# Antibody mutations at the interface with TUZN_2185

The target is the UPF0248 protein TUZN_2185 from Thermoproteus.

Target sequence: MVNPIRNILNKLKWTGQRGSIVYINRGSPGDVAEISTEDLEEIGRGGFTTKSGAYIPYHRVVEIRDGEGRTLLKRRR

Starting antibody Fv, numbered sequentially along each chain: VH: EVQLVQSGAEVKKPGSSVKVSCKASGYTFNKYLSSWVRQAPGQGLEWMGEIVNPDGALYYAQKFQGRVTITADESTSTAYMELSSLRSEDTAVYYCARRVYINGKLIPYWGQGTLVTVSS VL: NFMLTQPHSVSESPGKTVTISCTRSSGNIRDSTVQWYQQRPGSAPTTVIYRDKNRPSGVPDRFSGSIDSSSNSASLTISGLKTEDEADYYCQSYDKSASAWVFGGGTKLTVL

Structure prediction before any mutation:
């Protein structure tokens, strides 16, 4: 089963496109956090790592945006 | 060091197909984007398409849609590009180019090129 | 769909500095990173700049890349020119609307 979040993140990373990722992060304002795709370190089968060392599973991702702020993917919750 | 080694030169007749291979060494095969780029004699570089591992997503330049097939064999660290219905205008050097993830850096590497000559 | 426009040729003397431009015809040059490739006669291209300004290992620091948002362009600057720098240079960026990579037309650098 191909995870659409993984596909979009790989496309952004490997093509050098800029964007951002919004994910569930309890304790942050609104219980979300946002990171730049430039902070992606490794995109794995079940989630991705960041340059700060964090691991974010795909099920925590709520939105992916391009460099102009347009939605590439948004998950309904 | 990453090395990309391509298959040897080929002479083909119009209407036939060619399949060019590109084998990587010095790096594990599991995290790369593999592109194919051609260069006709005296001309610039022309992107043909790519495969994004590990997900296998394929993207083709509109000009080559329907004639180009890009595949990869993870077990041999080899990518392939097949171009069908060859014409004399397809005479070119065909390069593989890979973006390889090494120590947090995404670095493009190039193969040595494969000359494909299409003549009757 | 956009094009990347480079000067057809540039020339300069050894020891001097040359700048090769790469202008994006539509959209924003900053939408995607810019790569630069060097191709010596009879040889495959090699990467001299990736992600706008980064040099792969082995590329001398006299090669530098930059982005100018106001002119919607990228530039490759080569200082301290050497005769071995004589080559064709290509810029490259990604067209997200076409899901395709775009190359500039190439610039022939002559070192006189």
């Amino acid at each position: 089963m191909v995870n659409p979040i993984r596909n979009i993140l790989n496309k952004l990373k490997w093509t050098g496109q800029r964007g951002s990722i919004v994910y569930i992060n309890r304790g942050s304002p609104g219980d979300v956090a946002e990171i730049s795709t430039e902070d992606l370190e490794e995109i794995g089968r079940g989630g991705f790592t960041t340059k700060s060392g964090a691991y974010i599973p795909y099920h925590r991702v709520v939105e992916i945006r391009d460099g102009e702020g347009r939605t590439l993917l948004k998950r309904r919750r | 060091e990453v090395q990309l080694v391509q298959s040897g030169a080929e002479v083909k007749k119009p209407g036939s197909s060619v399949k060019v291979s590109c084998k990587a060494s010095g790096y594990t095969f599991n995290k790369y984007l593999s592109s194919w780029v051609r260069q006709a004699p005296g001309q610039g570089l022309e992107w043909m398409g790519e495969i994004v591992n590990p997900d296998g997503a394929l993207y083709y330049a509109q000009k080559f849609q329907g004639r180009v097939t890009i595949t990869a064999d993870e077990s041999t660290s080899t990518a392939y590009m097949e171009l069908s219905s060859l014409r004399s205008e397809d005479t070119a050097v065909y390069y593989c180019a890979r973006r390889v993830y090494i120590n947090g850096k995404l670095i493009p590497y190039w193969g040595q090129g494969t000359l494909v000559t299409v003549s009757s | 769909n956009f094009m990347l426009t480079q000067p057809h040729s540039v020339s300069e003397s050894p020891g001097k500095t040359v700048t090769i431009s790469c202008t994006r015809s539509s959209g924003n040059i900053r939408d995607s990173t810019v790569q630069w490739y060097q191709q010596r006669p009879g040889s495959a291209p090699t990467t001299v700049i990736y992600r706008d300004k980064n040099r792969p290992s082995g590329v001398p620091d006299r090669f530098s890349g930059s982005i100018d948002s106001s002119s919607n362009s990228a530039s490759l600057t080569i200082s301290g020119l050497k005769t071995e720098d004589e080559a064709d240079y290509y810029c490259q960026s990604y067209d997200k609307s076409a899901s395709a990579w775009v190359f500039g037309g190439g610039t022939k650098l002559t070192v006189l």

All structures and changes in binding described here come from computation, not from measurement.

## 1. Light chain, S to I at position 32

Light S32, in CDR-L1, only grazes target G16, Q17 and R18. The mutation puts a branched, nonpolar side chain in its place. S to I at position 32: probably a neutral change in predicted binding.

I32 just brushes target R18. Its neighbors, light D31 and T33, lose their backbone hydrogen bonds to target R18 and G16. Meanwhile, light R51 leaves the like charge of target K51 and gains a hydrogen bond to the target G16 backbone and a salt bridge with target E38. These gains and losses may cancel. The starting antibody remains the working design.

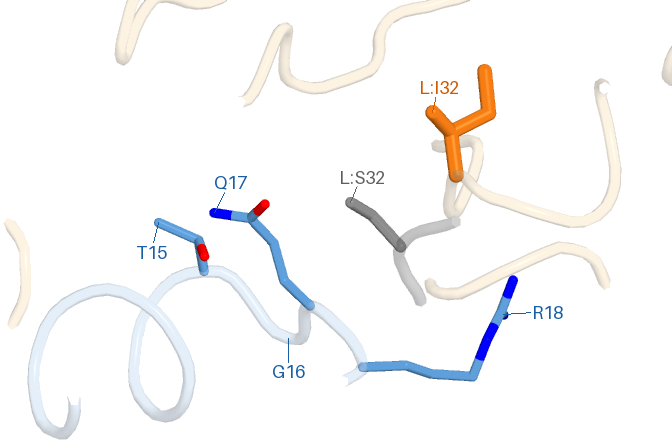
Light S to I at position 32 beside target T15, G16, Q17 and R18, with the old side chain gray, the new one orange and target residues blue. Each close-up shows one of several predicted models, with close polar atoms joined by dashes; the discussion ignores those that don't recur across predictions.

## 2. Heavy chain, L to M at position 106

Heavy L106, in CDR-H3, rests against target W14. With the change to the more flexible M, the interaction is predicted to be undisturbed.

M106 makes no lasting contact with the target, and heavy D55 stops touching target N7. The contact between L106 and the tryptophan therefore seems to contribute little on its own. The working design keeps L106.

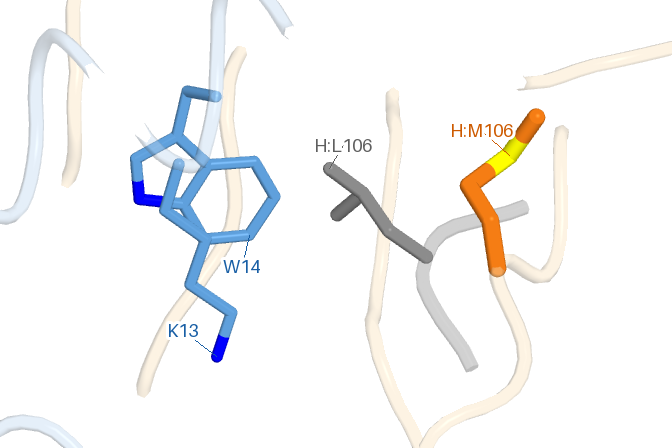
Heavy L to M at position 106, with target K13 and W14.

## 3. Heavy chain, L to Q at position 106

The same leucine beside target W14 now becomes a polar amide. The L to Q mutant shows essentially unchanged predicted binding.

Q106 still lies against target W14 and adds a hydrogen bond to the backbone of target K13. That bond may only repay the cost of taking the amide out of water. L106 stays.

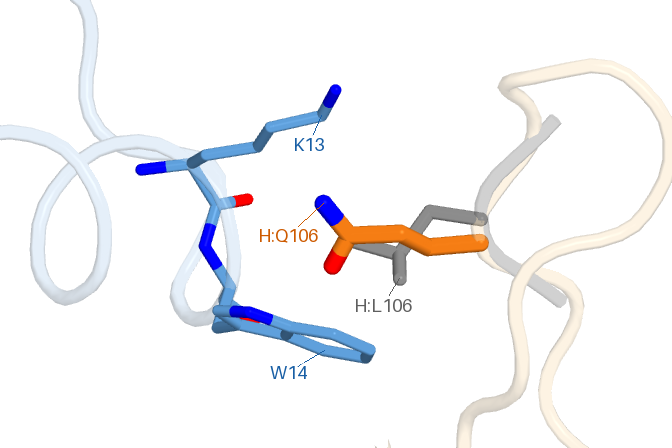
Heavy L to Q at position 106, with target K13 and W14.

## 4. Heavy chain, Y to L at position 32

Heavy Y32, in CDR-H1, has only a glancing contact with target W14. Y to L at position 32: a worse binder, by prediction.

The mutant cannot be placed reliably on the target, so there are no new contacts to explain the loss. The aromatic ring may support the loop that presents heavy K31 and L33 to target W14. A residue can matter while making little contact itself, and Y32 is retained.

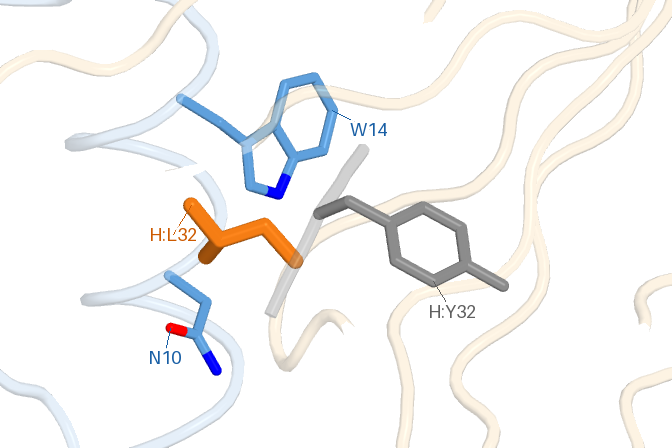
Heavy Y to L at position 32, with target N10 and W14.

## 5. Heavy chain, K to E at position 31

Heavy K31, also in CDR-H1, lies against target W14. After the charge reversal from K to E, the interaction is expected to be about as strong as before.

E31 gives up that packing and sits near the negative target E42. Heavy D55 loses its contact with target N7, while light R51 is no longer close to target K51. One repulsion may simply replace another, although the contacts do not clearly explain the tolerance. K31 stays.

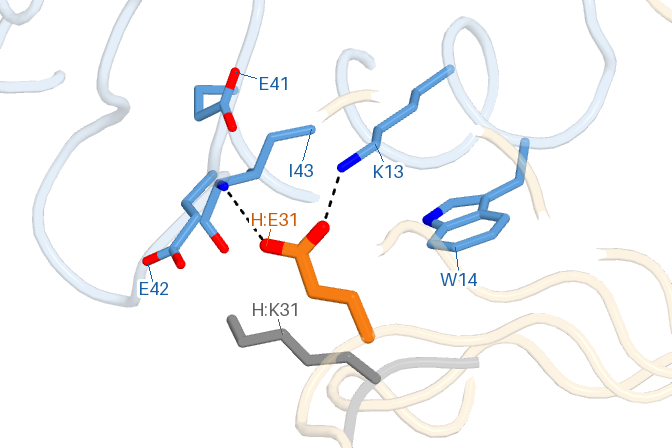
Heavy K to E at position 31, with target K13, W14, E41, E42 and I43.

## 6. Light chain, D to S at position 31

Light D31, in CDR-L1, forms a backbone-to-backbone hydrogen bond with target R18, and its carboxylate lies near that of target E68. The D to S mutant shows about the same computed binding.

S31 keeps the backbone bond and packs against target G67. Light N28 gains a backbone hydrogen bond to target E68, while light K96 touches target Q17 but loses its salt bridge with E68. Losing that bridge may offset the relief of repulsion. The mutation is not carried forward here.

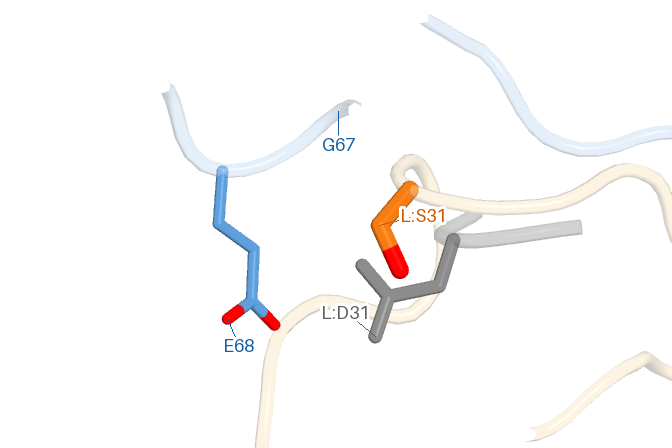
Light D to S at position 31, with target G67 and E68.

## 7. Light chain, S to W at position 99

Light S99, in CDR-L3, forms a hydrogen bond with target K11, a helix residue. S to W at position 99: expected to be a worse binder.

No dependable bound structure emerges. Tryptophan lacks the serine hydroxyl and needs far more room, so either the lost bond or crowding against the helix could be responsible. The working design keeps S99.

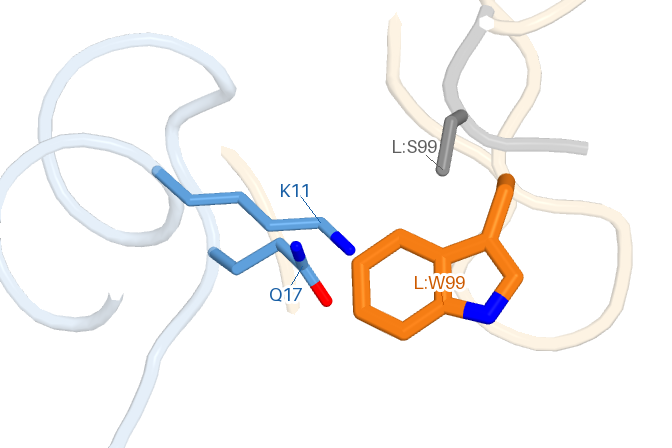
Light S to W at position 99, with target K11 and Q17.

## 8. Light chain, K to S at position 96

Light K96, in CDR-L3, makes salt bridges with D66 and E68 in a target loop. Due to the change from K to S, the interaction is predicted to be reinforced.

S96 sits against target D66 and hydrogen-bonds to it, and light D31 gains contact with target G67. The gain comes even though light D95 now lies near the like charge of target E68 and heavy Y101 loses its packing with target W14. Exposed salt bridges often yield little net energy, and a short polar side chain may fit this loop better than a long, mobile one. This mutant becomes the working design.

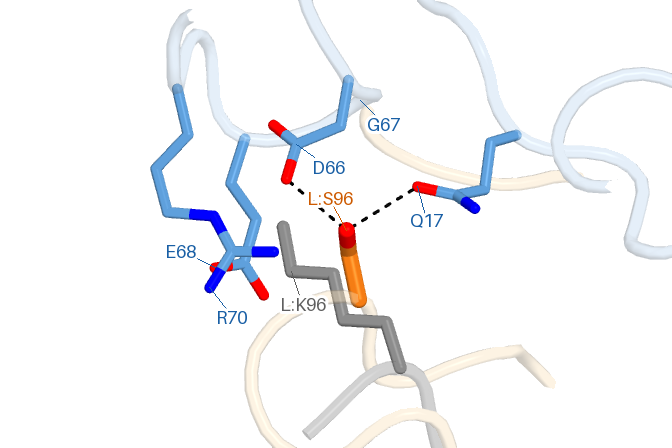
Light K to S at position 96, with target Q17, D66, G67, E68 and R70.

## 9. Light chain, S to D at position 97

The next residue in CDR-L3, light S97, lightly brushes target E68 and R70. The S to D mutant shows poorer predicted binding.

D97 forms a salt bridge with target R70 but also brings its negative charge close to target E68. Added heavy-chain contacts with target V2, N10 and W14 do not make up the difference. This position may prefer a small, neutral residue, with repulsion an extra cost for aspartate. S97 stays.

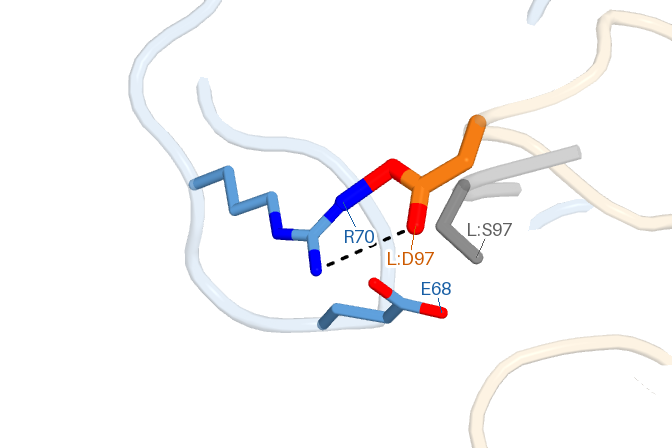
Light S to D at position 97, with target E68 and R70.

## 10. Light chain, Y to N at position 94

Light Y94, in CDR-L3, lies across target T15 and Q17, where a helix runs into a loop. Y to N at position 94: predicted to be a far worse binder.

The modelled complex has no trustworthy arrangement. Asparagine probably cannot replace the broad surface that the tyrosine ring offers to this part of the target. Y94 is retained.

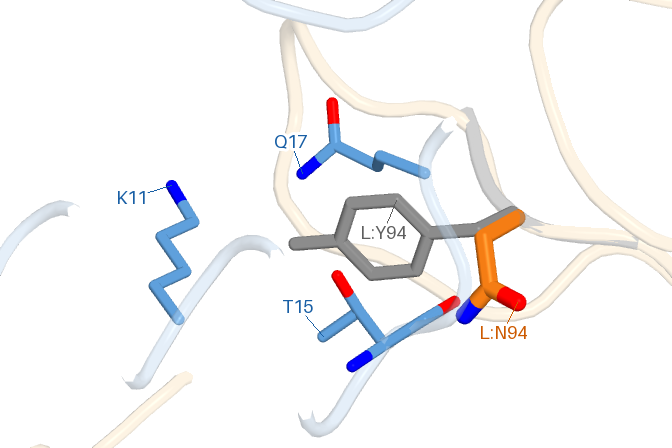
Light Y to N at position 94, laid onto the working design's pose, with target K11, T15 and Q17.

## 11. Heavy chain, G to L at position 104

Heavy G104, in CDR-H3, has no persistent contact with the target. Due to the change from G to L, the modelled interaction is undermined.

L104 scarcely reaches target E41, and light T33 loses a hydrogen bond to the backbone of target G16. Glycine permits backbone angles that other residues disfavor, so leucine may strain the loop while adding almost no packing. The working design keeps G104.

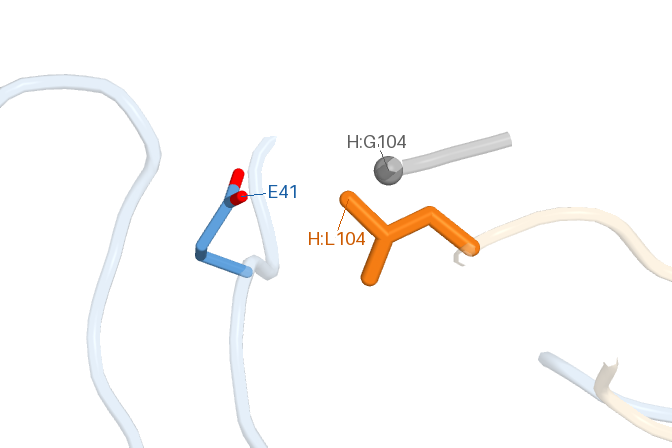
Heavy G to L at position 104, with target E41.

## 12. Light chain, S to Y at position 97

Light S97, with its faint contacts to target E68 and R70, now becomes a large aromatic residue. The S to Y mutant shows poorer computed binding.

Y97 packs against target R70, and the heavy chain gains contacts with target V2, N10 and T15, but light W101 loses its contact with T15. Both D and Y engage R70 and both fare worse, which suggests that a larger residue here disturbs how CDR-L3 sits. S97 stays.

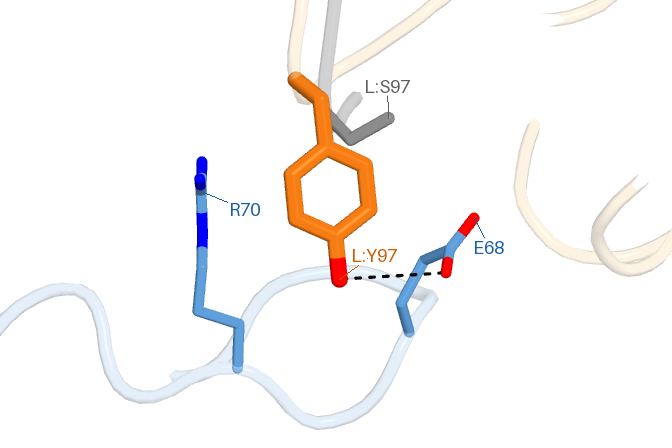
Light S to Y at position 97, with target E68 and R70.

## 13. Light chain, D to G at position 52

Light D52, in CDR-L2, forms a salt bridge with target R18. D to G at position 52: a far worse binder, according to the prediction.

The mutant has no well-defined position on the target. Glycine removes the countercharge for R18 and may also loosen CDR-L2. Unlike the bridges once made by light K96, this one appears to be an anchor. D52 is retained.

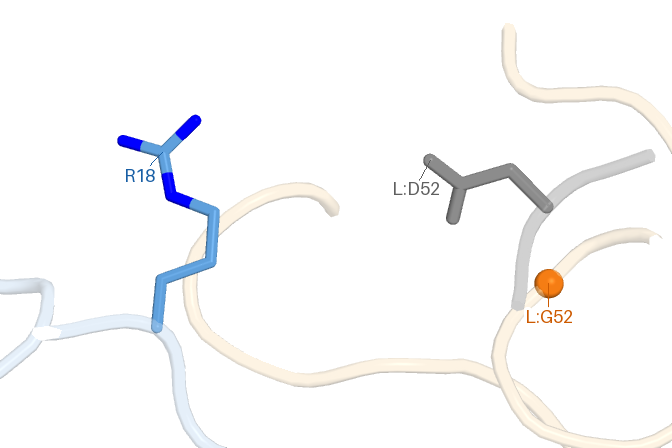
Light D to G at position 52, with target R18.

## 14. Light chain, Y to E at position 94

The ring of light Y94, which covers target T15 and Q17, is now exchanged for an acidic side chain. Due to the change from Y to E, the interaction is predicted to be severely undermined.

Again, no reliable complex is obtained. Since neutral N and charged E both cause large losses, the missing ring is a likelier cause than the added charge. The working design keeps Y94.

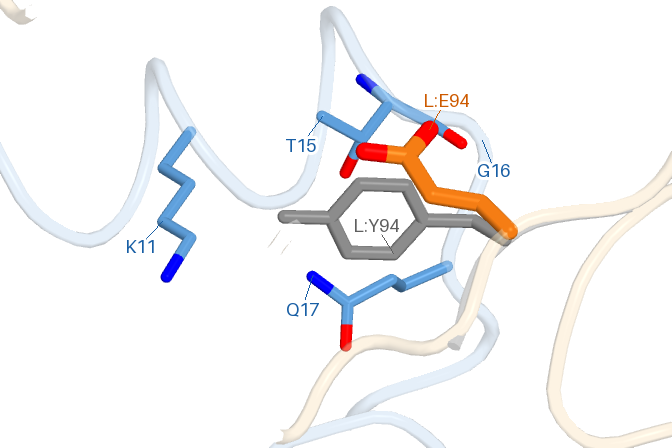
Light Y to E at position 94, laid onto the working design's pose, with target K11, T15, G16 and Q17.

## 15. Heavy chain, D to Q at position 55

In the working design, heavy D55 of CDR-H2 rests against N7 on the target helix. The D to Q mutant shows roughly unchanged predicted binding.

Q55 only skims target N7 and N10, and light T33 loses a hydrogen bond to the target G16 backbone. Neither the charge nor the close contact at position 55 seems essential. D55 stays.

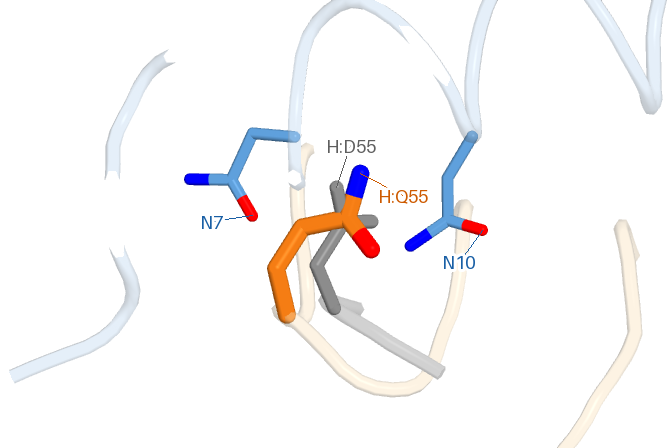
Heavy D to Q at position 55, with target N7 and N10.

## 16. Light chain, D to S at position 31, alongside S96

This mutation returns in a working design that now carries light S96. Here light D31 bonds to the backbone of target R18 and packs against target G67 and E68, close to the latter's negative charge. D to S at position 31: predicted to be a far better binder.

S31 preserves the backbone bond and the packing, and replaces the repulsion with a hydrogen bond to target E68. Light D95 is also no longer near E68, though light T33 loses a hydrogen bond to the target G16 backbone.

The same mutation is neutral in mutant 6, whose sequence differs from this one only at light position 96. Plausibly, K96 partly balances the cluster of acidic groups, so removing D31 matters more once the lysine is gone. The value of a mutation can depend on its neighbors. The working design now carries both serines.

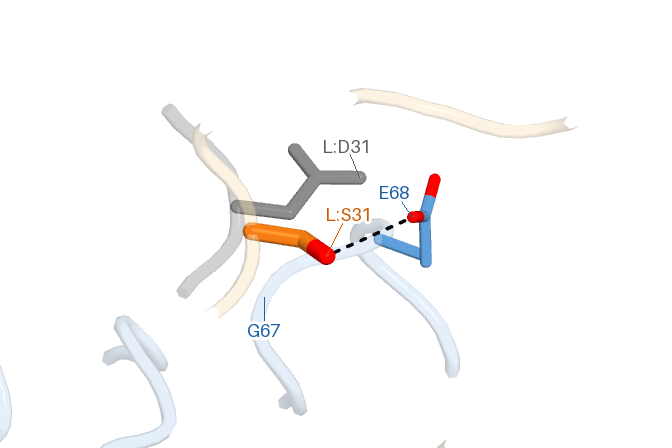
Light D to S at position 31, shown with target G67 and E68.

## 17. Heavy chain, V to I at position 52

Heavy V52, in CDR-H2, touches N10 and W14 on the target helix. Due to the change from V to I, the interaction is expected to be reinforced.

I52 packs against target K11 and W14. In CDR-H3, heavy Y101 gains packing and a hydrogen bond with target E41, and the backbone of heavy G104 bonds to target K51. The extra carbon may fill the space beside the helix more fully and help the heavy chain settle. This mutation is kept.

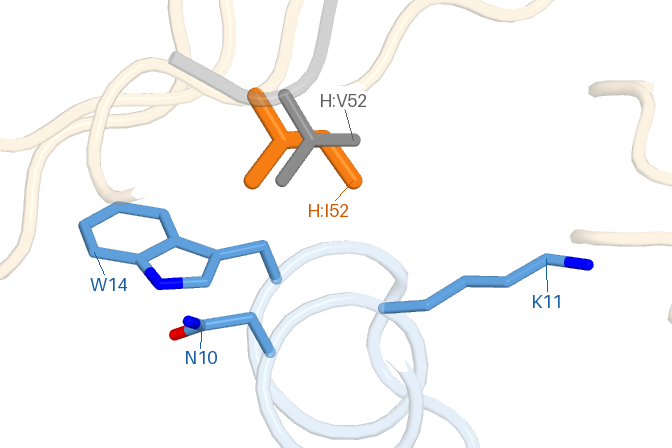
Heavy V to I at position 52, with target N10, K11 and W14.

## What the target wants from a binder

The best design of the series is mutant 17, which combines light K to S at position 96, light D to S at position 31 and heavy V to I at position 52. It is predicted to bind far better than the starting antibody, and its interface is modelled with confidence.

Final sequence: VH: EVQLVQSGAEVKKPGSSVKVSCKASGYTFNKYLSSWVRQAPGQGLEWMGEIINPDGALYYAQKFQGRVTITADESTSTAYMELSSLRSEDTAVYYCARRVYINGKLIPYWGQGTLVTVSS VL: NFMLTQPHSVSESPGKTVTISCTRSSGNIRSSTVQWYQQRPGSAPTTVIYRDKNRPSGVPDRFSGSIDSSSNSASLTISGLKTEDEADYYCQSYDSSASAWVFGGGTKLTVL

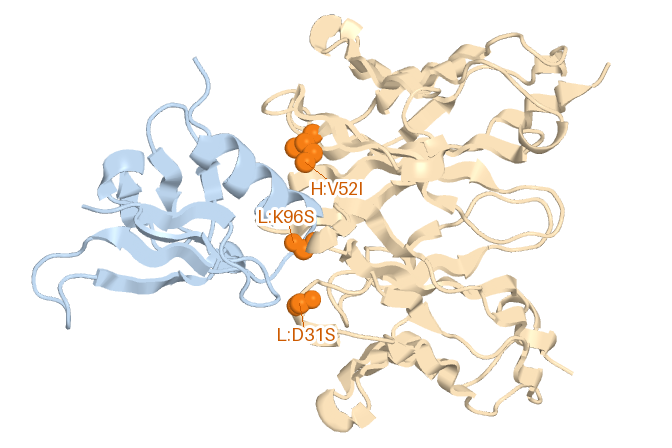
The whole final complex, with the target pale blue, the binder pale orange and the side chains that differ from the start as orange spheres.

The predictions favor a largely nonpolar surround for target W14, supplied here by heavy K31, L33, I52, P54, Y101 and L106. Within it, heavy position 52 prefers I to V. Heavy positions 31 and 106, and nearby 55, tolerate the replacements tried.

The strongest predicted requirements lie along target T15 to R18. They are an aromatic ring at light position 94, against target T15 and Q17, and an acidic side chain at light position 52, paired with target R18. Backbone hydrogen bonds from CDR-L1 line the same stretch.

At the acidic target loop from D66 to E68, the predictions favor small, neutral hydrogen-bonding residues at light positions 31 and 96 together. They disfavor enlarging light S97, light S99 or heavy G104, and replacing the ring of heavy Y32. Above all, they argue against giving up light Y94 or light D52.